A nanobody against a helix and strand of a spirochaete acylphosphatase

A glutamate projects from a helix at the centre of this binding site, on an acylphosphatase from an unclassified member of the Spirochaetota. Around it lie hydrophobic and charged residues and a neighbouring strand. The binder is a nanobody of 113 residues. All structures and all changes in binding described here are computational predictions, unconfirmed by experiment.

Target sequence: MARRLILHGRVQGVCCRQYCSTYARNMGLSGAATNLYDGTVEVLLDTDDGIAIERYISALESNPRRVQFYGMIESIDSVDYTGAVRGDYRF

Starting nanobody sequence: DVQLQASGGGSVQAGGSLRLSCVASQNIDSFFSIGWYRQVPGSQRERVALIAKDETDIAGSVEGRFTISRDNAKNSIYLQMNNLKPEDSAVYYCRALKKSIYWGQGTQVTVSS

Residues are numbered sequentially along each chain, without an antibody numbering scheme. The central glutamate is target E54, which is initially met by S33, Y37 and R95 of the binder. Each variant is built from the baseline, meaning the best design so far, and compared with it.

The binder with L97W is a weaker predicted hit than the baseline. In CDR3, leucine rests against target S78, whereas tryptophan also reaches target L5, I53, E54 and I57. The wider contact brings no benefit, perhaps because the large ring fits awkwardly between helix and strand.

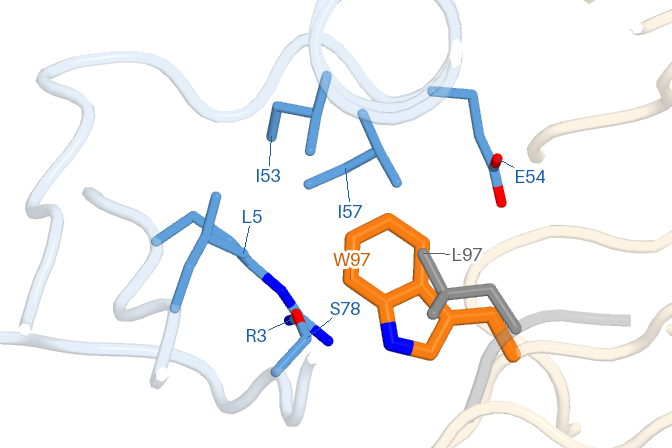
L97W is shown with target R3, L5, I53, E54, I57 and S78, with the old side chain in gray, the new one in orange and target residues in blue. Dashes in these pictures mark polar contacts in a single prediction; the text follows the consensus of the predictions, so the two can differ.

The D57S variant is modelled as the weaker binder. The CDR2 aspartate lies against target I51 and forms a salt bridge with target R55, while the serine variant cannot be placed reliably on the target. The charge pair, which serine cannot supply, probably helps to secure this loop.

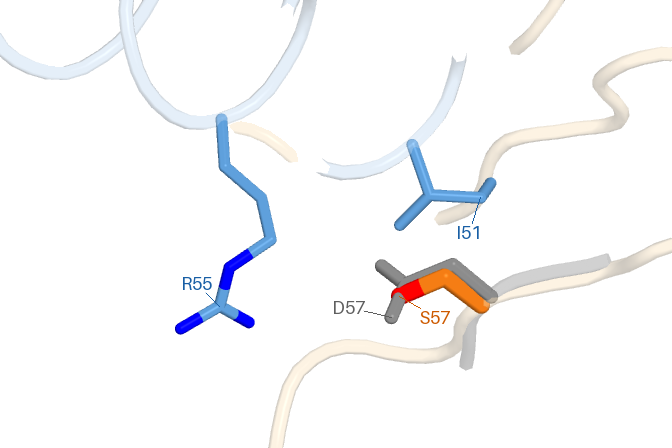
D57S is shown with target I51 and R55.

R95D renders the binder far less sticky in the prediction. The CDR3 arginine bridges target E54 and E61, and with aspartate no dependable binding arrangement emerges. A negative charge facing these glutamates would be expected to turn attraction into repulsion.

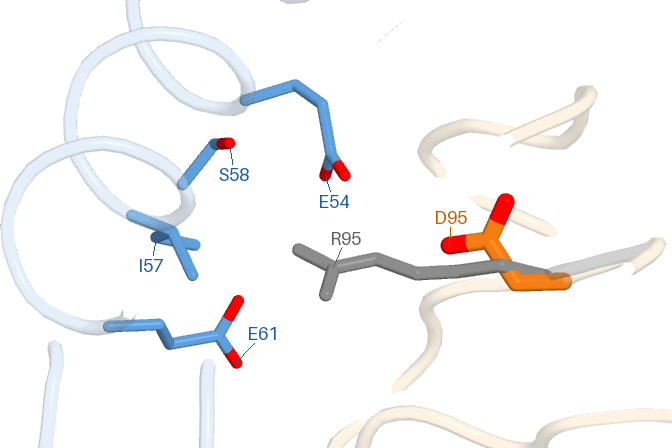
R95D, laid onto the earlier design's pose, is shown with target E54, I57, S58 and E61.

If the binder takes on S33R, its engagement will likely be severely impaired. The CDR1 serine donates a hydrogen bond to target E54, and the arginine variant has no well-defined pose. Although its charge complements glutamate, arginine is probably too long for a position so close to the helix.

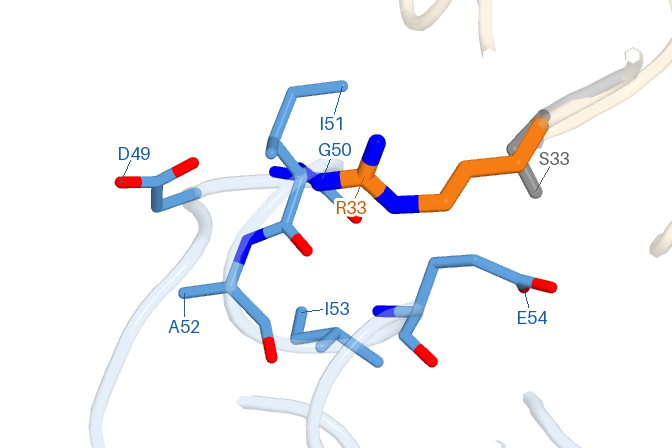
S33R, laid onto the earlier design's pose, is shown with target residues D49 to E54.

With I34M, the binder is predicted to grip better, and this variant becomes the baseline. Neither side chain at this CDR1 position keeps contact with the target, although framework Q44 gains a hydrogen bond to the backbone of target S62. Any benefit is presumably indirect, perhaps through the nanobody's internal packing.

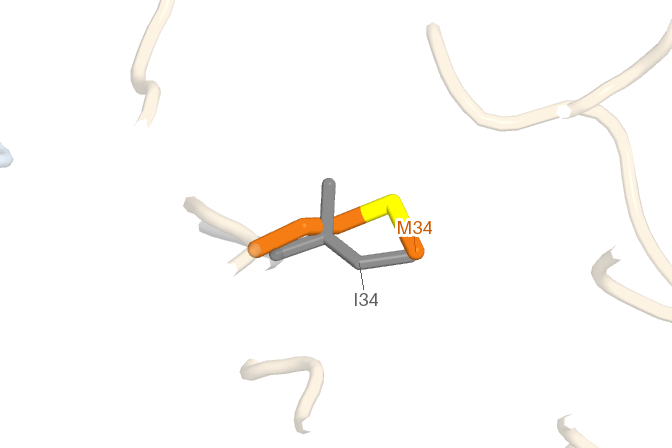
I34M is shown, with no target residue near enough to be drawn.

The binder with K99N is a stronger computed hit and is carried forward. Both residues pair with target S78 through backbone hydrogen bonding. Next door in CDR3, S100 exchanges its hydrogen bond to target D77 for one to the backbone of target I76, suggesting that the loop settles differently along the strand.

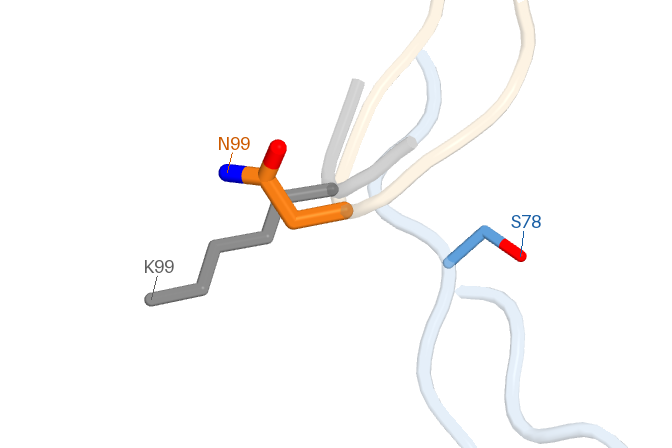
K99N is shown with target S78.

The F32L/S33A/A52S variant is predicted to be the stronger binder and becomes the baseline. In CDR1, leucine keeps the phenylalanine's contacts with target R3 and G50 but not I53, while alanine gives up the hydrogen bond to target E54 and only grazes the helix. In CDR2, S52 stays against target I51 but leaves G50, and in CDR3, L97 shifts from target S78 to E54. No replacement can be credited separately, but the hydrogen bond from position 33 appears dispensable.

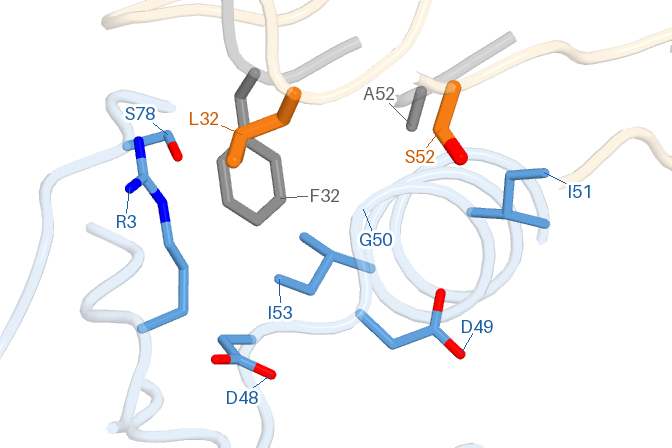
F32L and A52S are shown with nearby target residues, including R3, G50, I51 and I53.

The reversion N99K makes the modelled binder less sticky. Backbone pairing with target S78 persists, so the contacts do not explain the loss. The result does agree with the earlier preference for asparagine over lysine, now in a different background.

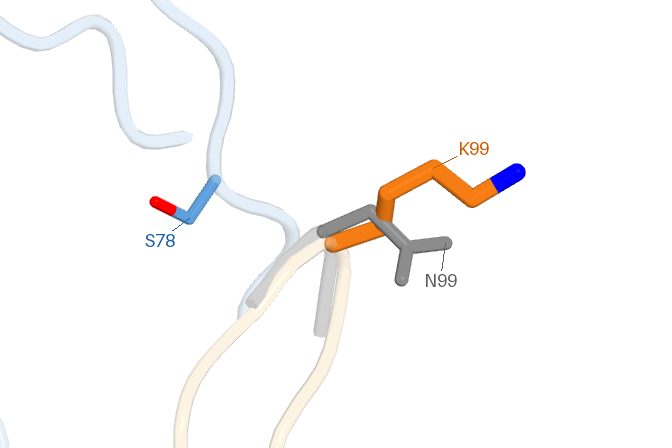
N99K is shown with target S78.

If the binder takes on A33P/L97Y, its engagement is expected to be impaired. Proline presses more fully than alanine against target G50, I51 and E54. Tyrosine abandons the leucine's contacts with target I53, E54 and I57 for R3, S78 and V79, and hydrogen bonds to target D80. Binder L32, Y37 and Q44 each lose packing, despite gains elsewhere. Either replacement could be responsible, though the result echoes the earlier aromatic at position 97.

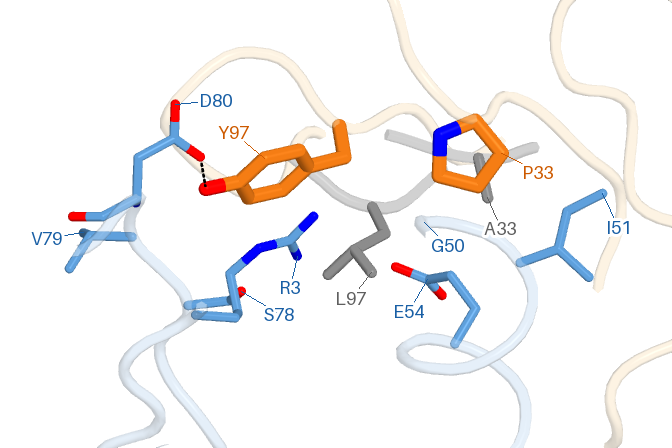
A33P and L97Y are shown with target R3, G50, I51, E54, S78, V79 and D80.

With L32S/A33S/S100W, the binder is computed to grip far worse. S32 replaces hydrophobic contact with a hydrogen bond to target R3, and S33 lies against target G50. Where serine only brushed the strand, W100 covers target D77 and pairs with the backbone of S78. Binder N99 loses that pairing, D57 loses its salt bridge to target R55, and L97 leaves target E54. The disturbance thus reaches well beyond the replaced residues.

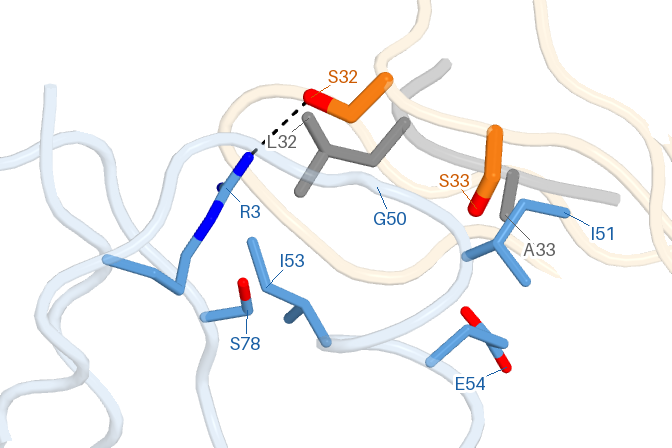
L32S and A33S are shown with target R3, G50, I51, I53, E54 and S78.

The binder with E55K/I101V is a stronger predicted hit and becomes the baseline. In CDR2, a glutamate close to the like charge of target D49 gives way to a lysine that forms a salt bridge with it and lies along target I51. In CDR3, valine makes only slight contact with target I57, against which isoleucine was seated. Binder R95 also draws against target E54, and Q44 bonds to the backbone of target S62. Charge reversal is the more plausible explanation, but neither replacement is tested alone.

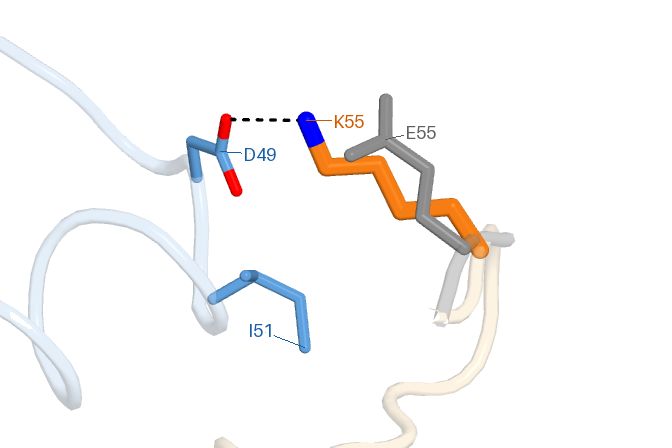
E55K is shown with target D49 and I51.

The N99D variant is neither stronger nor weaker in the model, and the baseline stands. Backbone pairing with target S78 remains, and binder K55 adds packing against target D49. Aspartate resembles asparagine in shape, and its charge appears tolerated.

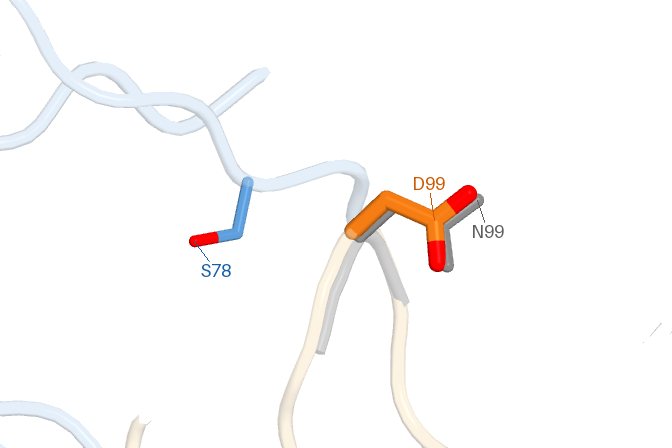
N99D is shown with target S78.

I51L, in CDR2, leaves the binder no more or less sticky by prediction and is not retained. Both isomers only skim the target's own I51, which may explain the indifference. Binder S52 gains contact with target G50, while L97 loses target I53.

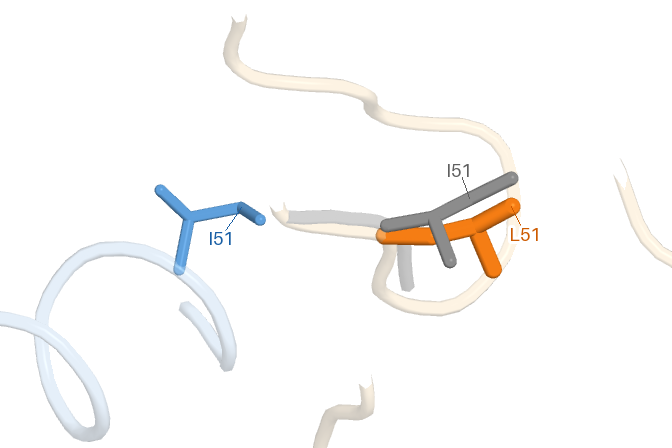
The binder replacement I51L is shown with target I51.

If the binder takes on S100W alone, its engagement will likely be impaired. Serine's hydrogen bond to the backbone of target I76 is exchanged for ring contact with target S75 and D77, and binder K55 shifts from target I51 toward D49. A small polar side chain seems better suited to this strand, and tryptophan may account for part of the loss with L32S/A33S/S100W.

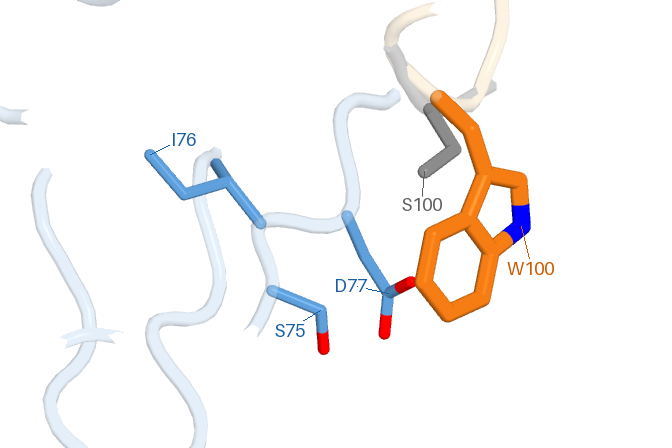
S100W is shown with target S75, I76 and D77.

With L32S/I51M/N99D, the binder is predicted to grip about the same, and the baseline is kept. S32 hydrogen bonds to target R3 in place of leucine's packing against R3, G50 and I53. M51 remains at the fringe, D99 keeps the backbone pairing, and K55 loses contact with target I51. Position 32 can apparently be polar, at least in this combination.

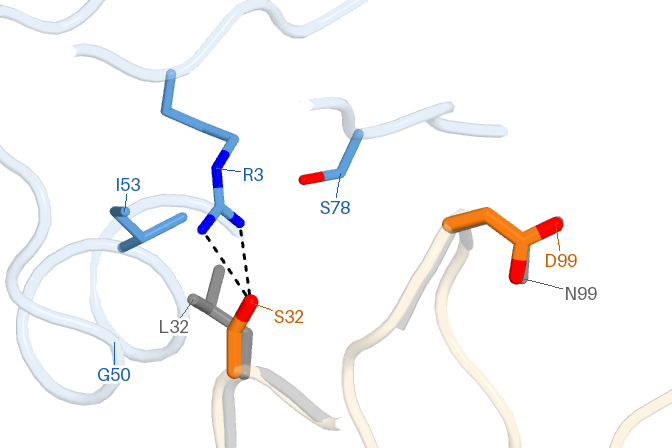
L32S and N99D are shown with target R3, G50, I53 and S78.

The binder with A33S is a comparable computed hit and is not adopted. Alanine sits against target E54, while serine lightly touches G50 and E54 without recovering its original hydrogen bond. Small size seems to matter more here than the hydroxyl group.

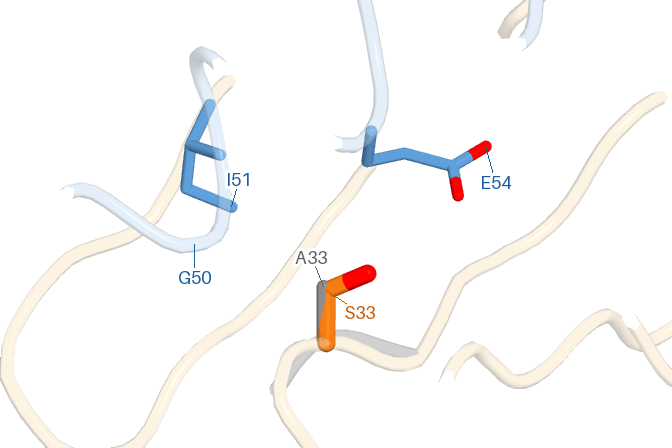
A33S is shown with target G50, I51 and E54.

The S52Y/R95K/N99F variant is modelled as much the weaker binder. Y52 extends beyond target I51 to D49 and G50 and bonds to the backbone of target D48. K95 preserves the salt bridges to target E54 and E61, and F99 preserves the backbone pairing. Binder S100 gains a hydrogen bond to target D77, but Y37 loses one to target S58, and K55 and L97 lose target I51 and I53, respectively. Added bulk may unsettle the interface, although no single replacement can be blamed.

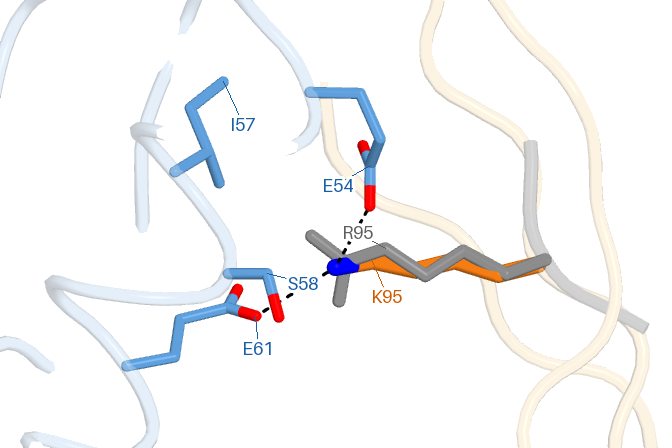
R95K is shown with target E54, I57, S58 and E61.

S52N leaves the predicted stickiness unchanged and is not retained. Asparagine rests against target I51 just as serine does, suggesting room for a modest increase in size.

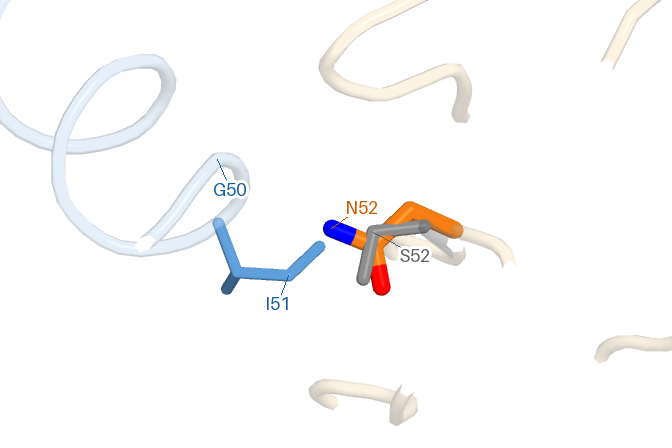
S52N is shown with target G50 and I51.

The best design overall carries F32L/S33A/I34M/A52S/E55K/K99N/I101V. It has a confidently modelled interface and is predicted to bind far better than the starting nanobody.

Final nanobody sequence: DVQLQASGGGSVQAGGSLRLSCVASQNIDSFLAMGWYRQVPGSQRERVALISKDKTDIAGSVEGRFTISRDNAKNSIYLQMNNLKPEDSAVYYCRALKNSVYWGQGTQVTVSS

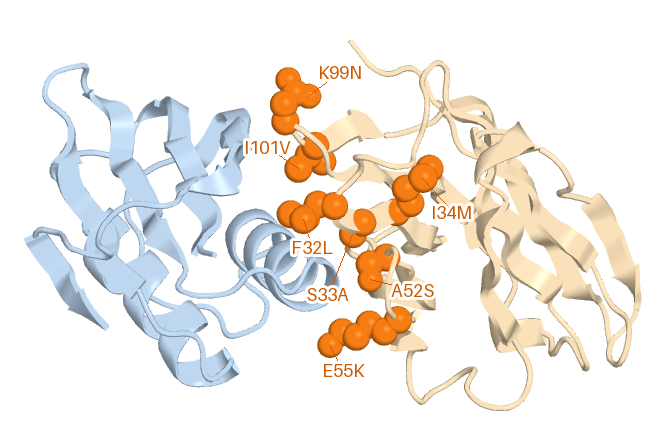
The final complex is shown with the target in pale blue, the binder in pale orange and the side chains that differ from the start as orange spheres.

For this target, the predictions favor charge complementarity along the helix: arginine at binder position 95 facing target E54 and E61, aspartate at 57 facing target R55, and probably lysine at 55 facing target D49. Binder Y37 adds hydrogen bonds to target E54 and S58, although it is never varied. Between helix and strand, they favor leucine at 97 against target I53, E54 and I57. Along the strand, they favor asparagine or aspartate at 99, whose backbone pairs with target S78, and serine at 100 bonding to target I76. Position 33 suits alanine or serine, 52 suits serine or asparagine, and methionine at 34 appears to help indirectly, while 32 and 51 are more permissive. The predictions argue against reversing the charge at 95, removing it at 57, and placing arginine at 33, lysine at 99 or tryptophan at 97 or 100. Every variant that introduces an aromatic ring is predicted to bind less well, even where the ring touches more of the target.